# Nanobody variants against a plasmid stabilization protein

The target is a plasmid stabilization protein from Gammaproteobacteria.

Target sequence: MQIEWLGKALNNLEEEISYIANDDPETARVVLQRIHDSLVLLRDNPALGQPGRIHGTRELIVPNTRYLIPYRVKPQIQQIQILRLFHTSRKLPKRW

Starting nanobody, numbered sequentially along the chain: QVQLVESGGGSVQAGGSLRLSCAASGRIPSDGPMAWFRQAPGKERENVAVIIGESGFLYYAESVKGRFTISRDNAKNTVYLQMNSLKPEDTAVYYCAASDSSGIFRVRESYYDYWGQGTQVTVSS

Structure prediction before any mutation:
Amino acid sequence: MQIEWLGKALNNLEEEISYIANDDPETARVVLQRIHDSLVLLRDNPALGQPGRIHGTRELIVPNTRYLIPYRVKPQIQQIQILRLFHTSRKLPKRW
Amino acid sequence: QVQLVESGGGSVQAGGSLRLSCAASGRIPSDGPMAWFRQAPGKERENVAVIIGESGFLYYAESVKGRFTISRDNAKNTVYLQMNSLKPEDTAVYYCAASDSSGIFRVRESYYDYWGQGTQVTVSS
């Protein structure tokens, strides 16, 4: 399956990584690698995440980080859509 | 030294199709981002699509979703942009870009290290 980042999710990623890199560029690189590695696993196993808080979505917890990735599987077009990137230290919205 | 050379631009009527190619010479990380940008007359250059590796990590600008497809052939060191259902608003110089960084989606032009000279796409109504 192909991973497609939606615009809001990519904005979330760029904001979070820029925030980290401002003080610690090495940690920013490590966090990016962990996110990428989790998405490689997700691509090969679309059911890897938990059922999401929004109907029709799932949520992937990125190991050894504080990030949560809501996503949606579109099997008819062989696609996984990355919807958001949230930092779990913040209060997660009930709807997004 | 890395050089990017775009080709496949030209003129087409609205509703038509074009396929752009970007051949890279030199070393680009096989898992690094490559992208297409475009600049219409009087506008800032904007990201159109991004691909990381051949593994299908993709991003598309909202204005081109469903019409454009980015692909990459690492054996040929080439990235492509298939443009279907073209509109006059797609008229622009299209630029290929690549980064030394691996595994990172980037849409801001400041993250790209290498740029082609551009190829003109003109869509007439």
């Amino acid at each position: 399956m192909q991973i497609e980042w939606l615009g809001k999710a990519l904005n979330n990623l760029e904001e979070e990584i820029s925030y980290i890199a401002n003080d610690d560029p090495e940690t920013a690189r490590v966090v990016l690698q962990r996110i990428h590695d989790s998405l490689v696993l997700l691509r090969d196993n679309p059911a890897l995440g938990q059922p999401g808080r929004i109907h029709g979505t799932r949520e992937l917890i990125v190991p050894n980080t504080r990030y949560l990735i809501p996503y949606r599987v579109k099997p008819q077009i062989q696609q996984i859509q990355i919807l958001r990137l949230f930092h779990t230290s913040r209060k997660l919205p009930k709807r997004w | 030294q890395v050089q990017l050379v775009e080709s496949g631009g030209g003129s087409v009527q609205a509703g038509g199709s074009l396929r752009l190619s970007c051949a890279a010479s030199g070393r680009i990380p096989s898992d690094g981002p490559m992208a297409w940008f475009r600049q219409a007359p009087g506008k800032e250059r904007e990201n159109v699509a991004v691909i990381i590796g051949e593994s299908g990590f993709l991003y598309y600008a909202e204005s081109v979703k469903g019409r454009f497809t980015i692909s990459r052939d690492n054996a040929k060191n080439t990235v492509y942009l298939q443009m279907n259902s073209l509109k006059p608003e797609d008229t622009a110089v299209y630029y290929c870009a690549a980064s030394d960084s691996s595994g990172i989606f980037r849409v801001r032009e400041s993250y790209y290290d290498y740029w082609g000279q551009g190829t003109q796409v003109t869509v007439s109504s």

All structures and binding outcomes described here are computational predictions, and none has been measured.

## 1. L58M

L58M, in CDR2, scores below the starting design, which remains the parent. The binder's Leu58 packs against target Gln2 and forms backbone hydrogen bonds with Ile3 and Trp5, pairing with a target strand. The methionine variant cannot be placed reliably on the target. A flexible, unbranched side chain may support this pairing less well.

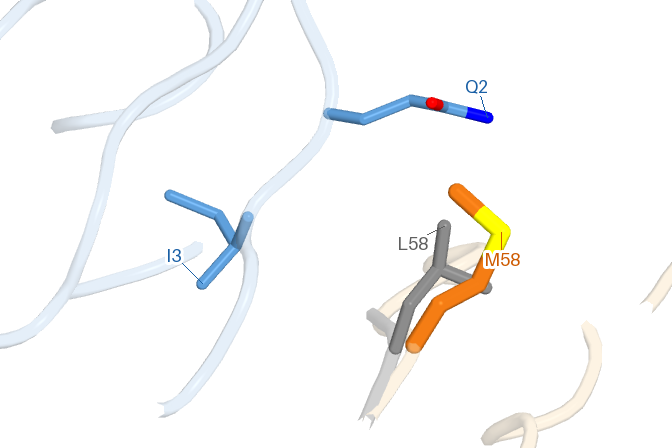
L58M laid onto the parent's pose near target Gln2 and Ile3, with the old side chain gray, the new one orange and target residues blue. Dashes in these pictures mark polar contacts in a single prediction; some don't hold up in repeat predictions, and the text doesn't count them.

## 2. S55A

The CDR2 mutation S55A is predicted to be harmless but brings no gain, and is not kept. The binder's Ser55 hydrogen-bonds to target Arg43 through both backbone and side chain, whereas Ala55 only grazes target Gln2. These bonds therefore appear dispensable.

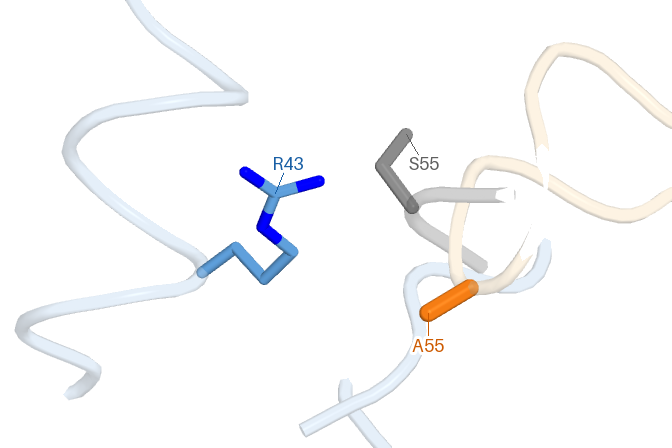
S55A beside target Arg43.

## 3. G56S

With G56S in CDR2, the nanobody is predicted to bind more tightly, and this variant becomes the parent. Ser56 keeps glycine's backbone hydrogen bond with target Ile3 and adds a bond to target Arg43. The binder's Ser55 loses its side-chain bond to Arg43 and gains a backbone bond to target Gln2. A small hydroxyl-bearing residue seems to add a polar contact here without disturbing the strand pairing.

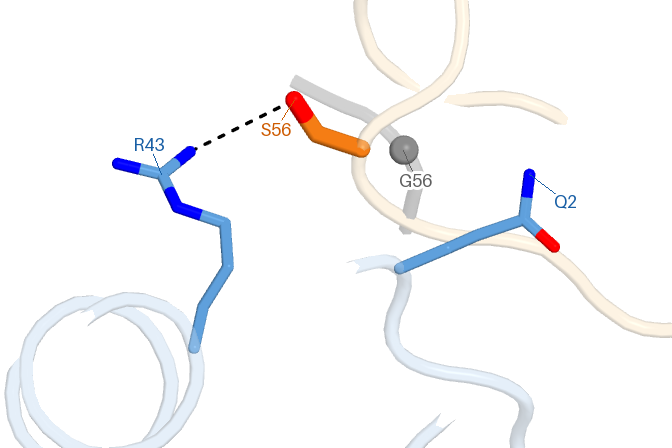
G56S with target Gln2 and Arg43.

## 4. S56Y

S56Y scores far below the parent and is discarded. Serine's hydrogen bonds to target Ile3 and Arg43 give way to a complex with no dependable binding geometry. Tyrosine also has a hydroxyl, but its ring is probably too large for a position that accommodates glycine and serine.

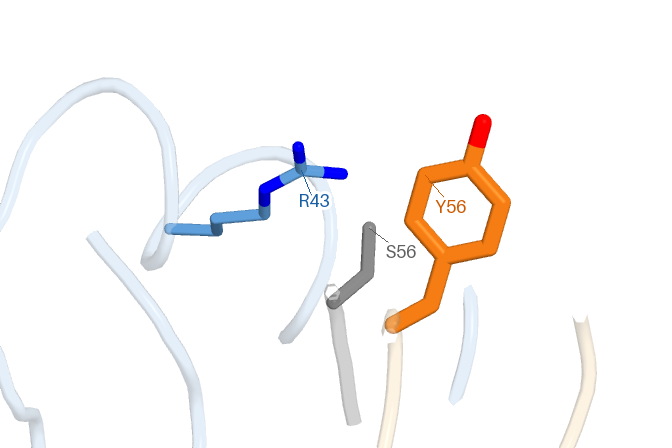
S56Y near target Arg43.

## 5. F57I/L58K/R106E

The combination F57I/L58K/R106E, spanning CDR2 and CDR3, is predicted to be very harmful and is dropped. In the parent, Phe57 packs against target Ile3, His36, Leu39 and Val40, Leu58 pairs with the target strand, and Arg106 forms a salt bridge with target Glu14. The variant has no well-defined pose. Losing an aromatic ring, adding a charge at the strand or facing Glu14 with another acid could each contribute, but this variant cannot separate them.

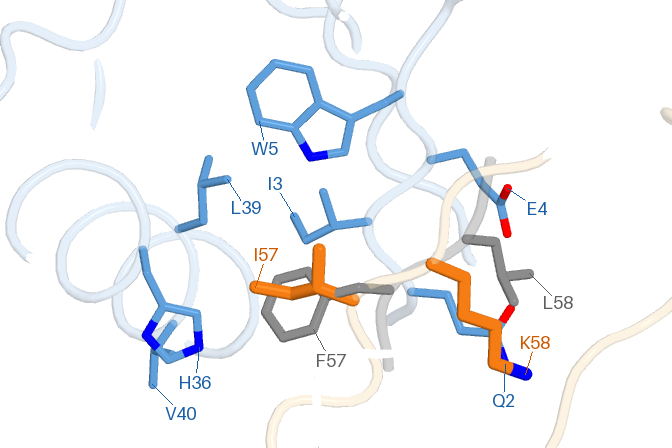
F57I and L58K with target Gln2, Ile3, Glu4, Trp5, His36, Leu39 and Val40.

## 6. F105P

F105P, in CDR3, scores above the parent and is carried forward. The binder's Phe105 packs on target Trp5 and Leu10, while Pro105 retains only Trp5, and the binder's Tyr59 loses its own contact with Trp5. Reduced packing does not explain the gain. Proline restricts the backbone and may hold the loop in a suitable shape.

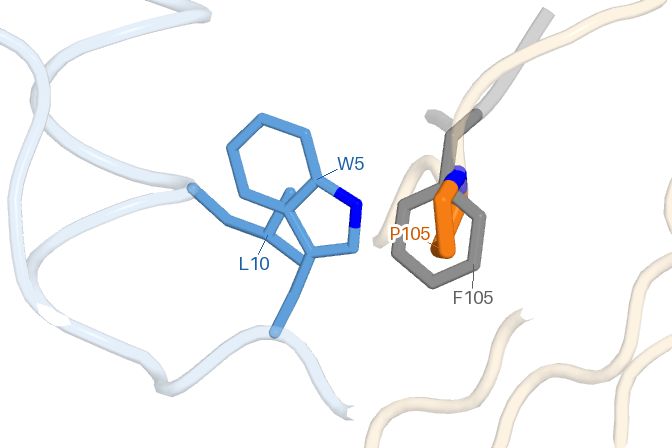
F105P against target Trp5 and Leu10.

## 7. R106S

The CDR3 variant R106S is predicted to bind much more weakly, so the parent stands. Here the binder's Arg106 only brushes target Glu14, Ile17 and Leu32. Ser106 makes a hydrogen bond to Glu14, but the binder's Ile104 loses its packing on target Trp5. Arginine may matter through its positive charge near Glu14, or by supporting the neighboring loop residues.

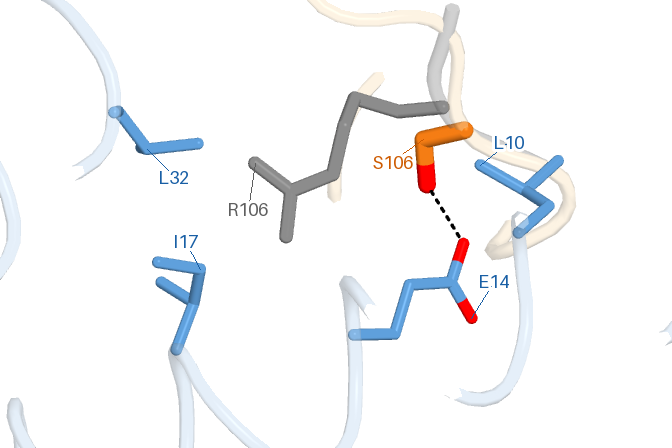
R106S among target Leu10, Glu14, Ile17 and Leu32.

## 8. L58K

On its own, L58K scores far below the parent and is rejected. Leucine packs on target Gln2 and pairs with the Ile3 and Trp5 backbone, but the lysine variant yields no trustworthy pose. Although the acidic target Glu4 is nearby, a long charged chain appears unsuitable here, consistent with the result for the similarly unbranched methionine.

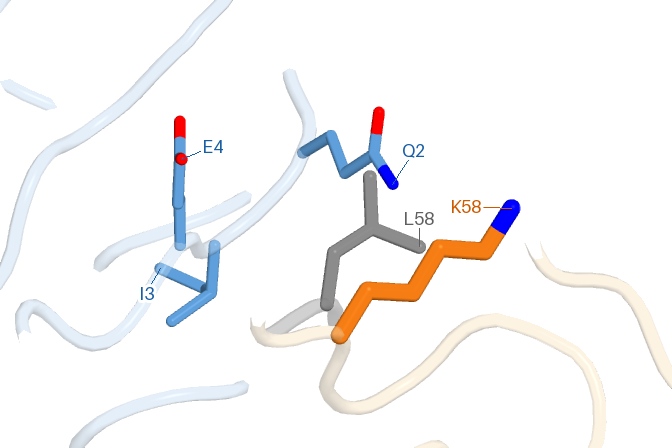
L58K beside target Gln2, Ile3 and Glu4.

## 9. G103L

G103L, in CDR3, is predicted to be helpful and gives the new parent. Gly103 offers only a backbone hydrogen bond to target His36. Leu103 keeps that bond and packs against Leu32, Gln33 and His36 on the target helix. The binder's Pro105 also reaches target Leu10, while its Ile104 gives up target Ile35 and His36. The gain plausibly comes from covering helix surface that glycine, lacking a side chain, cannot reach.

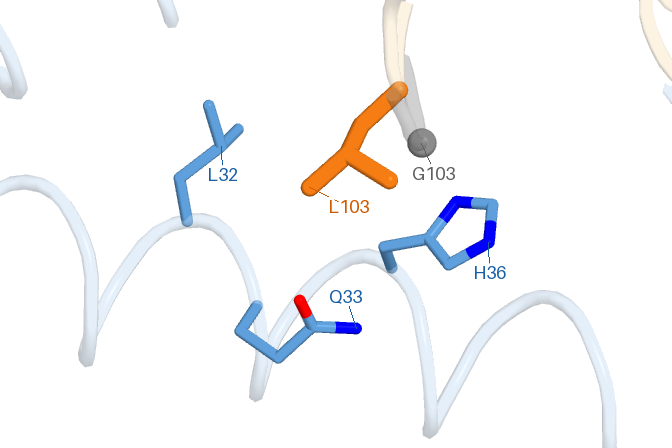
G103L against target Leu32, Gln33 and His36.

## 10. R106S/V107S/E109R

Three CDR3 mutations together, R106S/V107S/E109R, score far below the parent and are not retained. The binder's Arg106 and Val107 lightly touch target Glu14 and Leu10, respectively, and both replacement serines hydrogen-bond to Glu14. Binder position 109 makes no persistent contact as either residue. Despite some gains elsewhere, the binder's Leu103 loses its packing on target Gln33 and its bond to His36, and its Ile104 leaves target Trp5. The new polar contacts apparently fail to compensate.

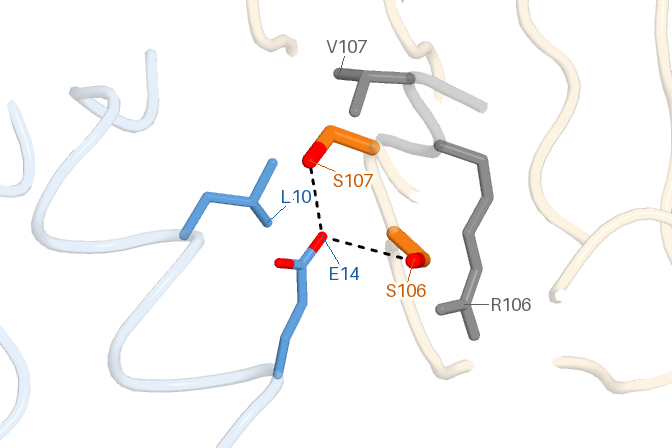
V107S and R106S with target Leu10 and Glu14.

## 11. L58Y

Predicted binding is much weaker with L58Y, and leucine is retained. Tyr58 preserves leucine's backbone pairing with target Ile3 and Trp5, extends the packing from Gln2 to Ile3 and Glu4, and hydrogen-bonds to target Gln2 and Gln79. The binder's Arg106 also gains a salt bridge with target Glu14. These richer contacts do not account for the decline, although the bulky ring may be a poor fit.

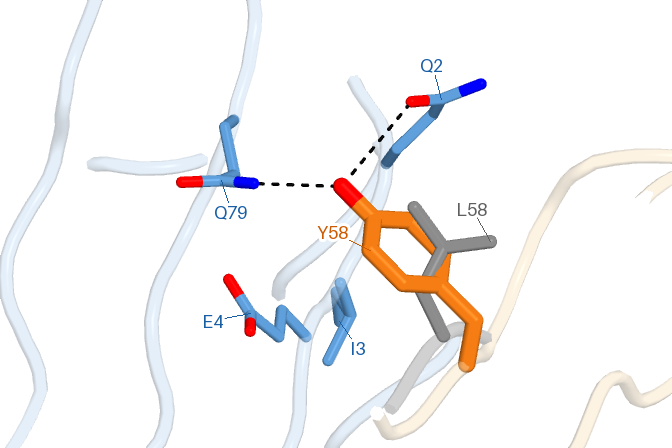
L58Y with target Gln2, Ile3, Glu4 and Gln79.

## 12. R106I

R106I is predicted to be strongly harmful and is set aside. The binder's Arg106 makes only marginal contact with target Glu14, yet the isoleucine variant has no reliable placement. A branched hydrocarbon cannot complement the target's carboxylate and may also alter the shape of CDR3.

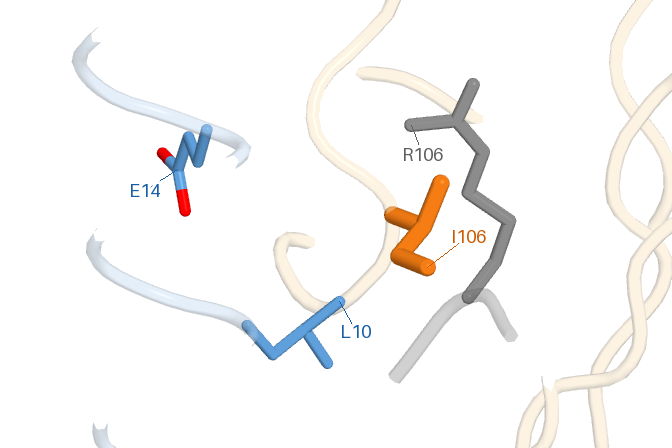
R106I near target Leu10 and Glu14.

## 13. I104L/R106S/V107S

The CDR3 variant I104L/R106S/V107S scores below the parent, which stays in place. Ile104 packs on target Trp5 and Leu13, whereas Leu104 packs on Leu13 and Leu32. Both serines replace glancing contacts with hydrogen bonds to target Glu14, Ser107 through its backbone. The binder's Arg108 gains a salt bridge with Glu14, and its Leu103 loses the bond to target His36. That salt bridge might explain a milder decline than in variant 10, but the effect of I104L is not isolated.

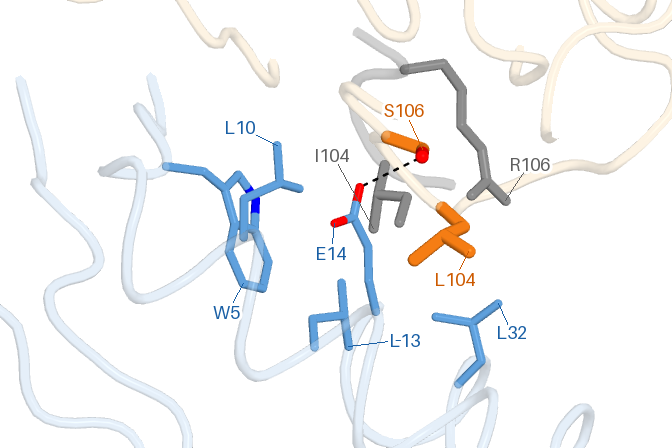
I104L and R106S among target Trp5, Leu10, Leu13, Glu14 and Leu32.

## 14. V107S

Alone, V107S is predicted to bind far more weakly and is not adopted. Valine's slight contact with target Leu10 is replaced by backbone and side-chain hydrogen bonds to target Glu14. The binder's Tyr59, Ile104 and Arg108 gain packing, but its Pro105 loses target Leu10. Valine may help keep CDR3 seated on this nonpolar surface, a role that serine would fill poorly.

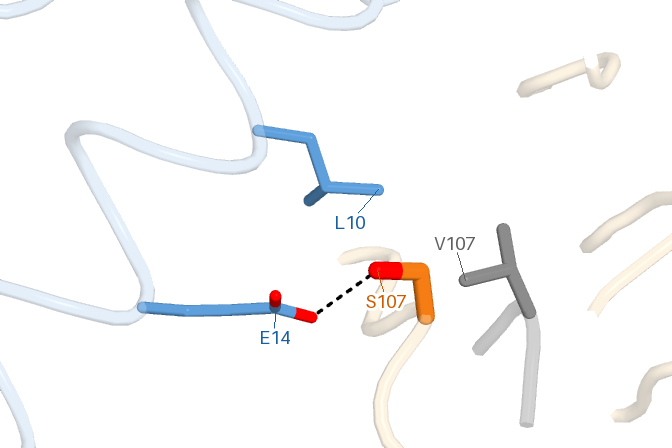
V107S between target Leu10 and Glu14.

## 15. R106S

In the parent carrying Leu103, R106S is predicted to be very harmful and is discarded. Both arginine and serine only skim target Glu14, and the losses lie elsewhere. The binder's Ser56 and Leu103 lose hydrogen bonds to target Arg43 and His36, respectively, and its Ile104 no longer packs on target Trp5. This suggests that Arg106 influences how the wider interface sits.

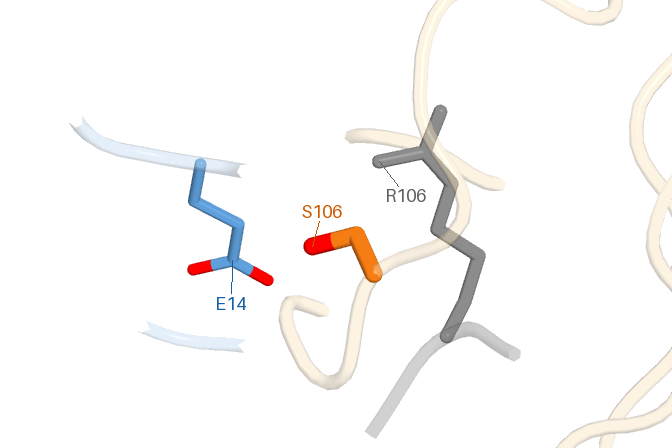
R106S beside target Glu14.

## 16. R106Y

R106Y scores far below the parent, so arginine stays. Tyr106 packs against target Glu14 more substantially than Arg106 does, but the binder's Leu103 loses its packing on target Leu32 and Gln33 and its bond to His36. Small polar, aliphatic and aromatic replacements all fare badly here, pointing to a need for arginine's charge or shape.

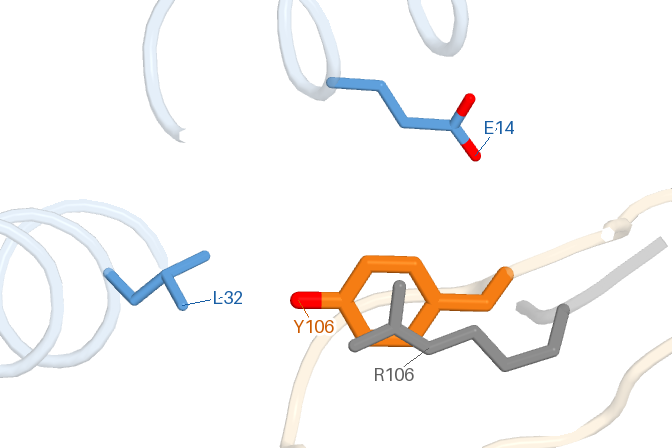
R106Y with target Glu14 and Leu32.

## 17. P29S/I52L/S56G

P29S/I52L/S56G is predicted to bind more tightly and replaces the parent. Binder positions 29 (CDR1) and 52 (CDR2) make no sustained target contact before or after mutation. Restoring Gly56 exchanges serine's hydrogen bonds to target Ile3 and Arg43 for faint contact with Gln2 and Ile3. The binder's Ser55 gains a backbone bond to Arg43, and its Phe57 and Leu58 gain packing on target Trp5 and Glu4, respectively. Its Leu103 loses the bond to target His36.

CDR2 may settle more favorably against the strand, but no single mutation can be credited. Since serine outscores glycine in variant 3, the reversion is not necessarily helpful in itself.

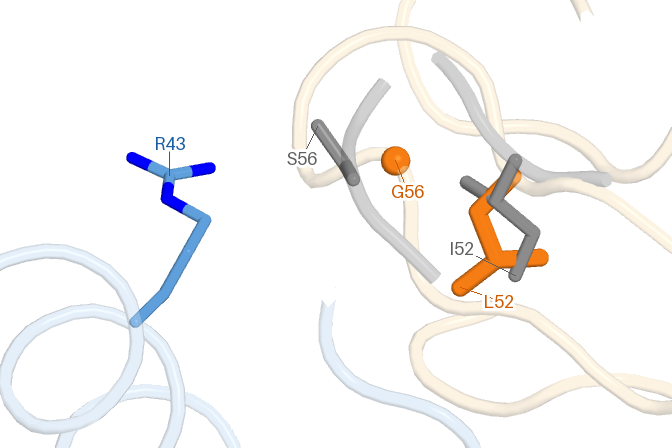
S56G and I52L with target Arg43.

## 18. L58I

L58I scores about level with the parent and is not carried forward. Ile58 reproduces leucine's packing on target Gln2 and Glu4 and its backbone pairing with Ile3 and Trp5. The binder's Gly56 adds a backbone hydrogen bond to Gln2. A branched aliphatic side chain of this size seems to be what the position prefers.

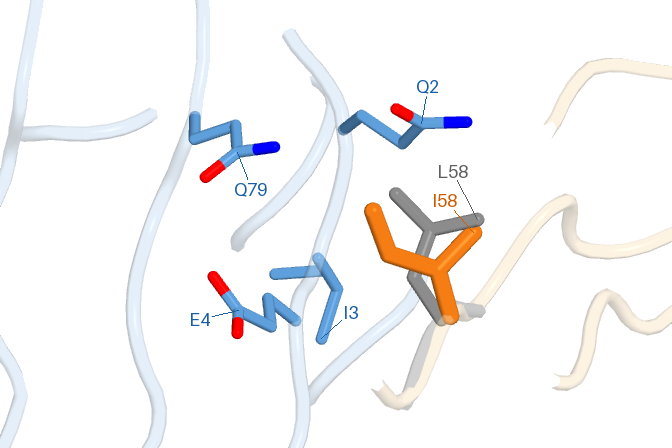
L58I beside target Gln2, Ile3, Glu4 and Gln79.

## Best design and target preferences

The best design is variant 17, which scores far above the starting nanobody and has a confidently predicted interface. It differs from the start by P29S/I52L/G103L/F105P, with position 56 back to glycine.

Final sequence: QVQLVESGGGSVQAGGSLRLSCAASGRISSDGPMAWFRQAPGKERENVAVILGESGFLYYAESVKGRFTISRDNAKNTVYLQMNSLKPEDTAVYYCAASDSSLIPRVRESYYDYWGQGTQVTVSS

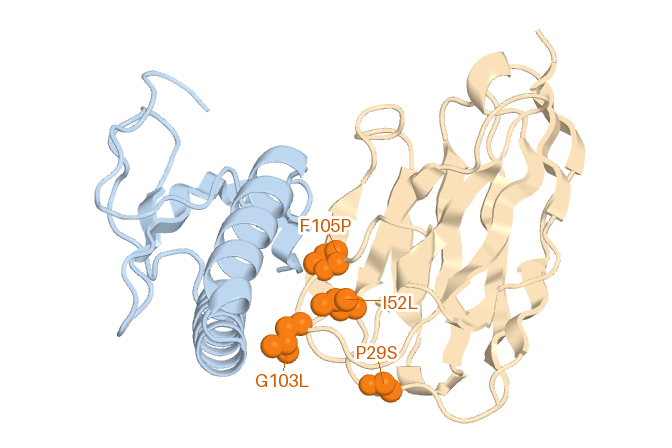
The final complex, with the target pale blue, the binder pale orange and side chains that differ from the start shown as orange spheres.

The predictions favor a binder that pairs with the target's N-terminal strand and covers the adjoining helices with nonpolar side chains. In CDR2, position 58 bonds to the backbone of target Ile3 and Trp5 and suits leucine or isoleucine. The binder's Phe57, never mutated alone, spans target Ile3, Trp5, His36, Leu39 and Val40, while its Tyr59 and Tyr60 pack on target Leu10 and Glu4, respectively. Small residues suit binder positions 55 and 56 near target Arg43.

In CDR3, the predictions favor leucine at 103 against target Leu32, Gln33 and His36, and proline at 105 against Trp5 and Leu10. Between them, the binder's Ile104 covers target Trp5 and Leu13. Its Arg106 and Val107 are best retained despite their sparse direct contacts.

The predictions disfavor a bulky ring at binder position 56, and methionine, lysine or tyrosine at 58. They also disfavor every tested replacement of Arg106 or Val107, even where it adds a hydrogen bond to target Glu14.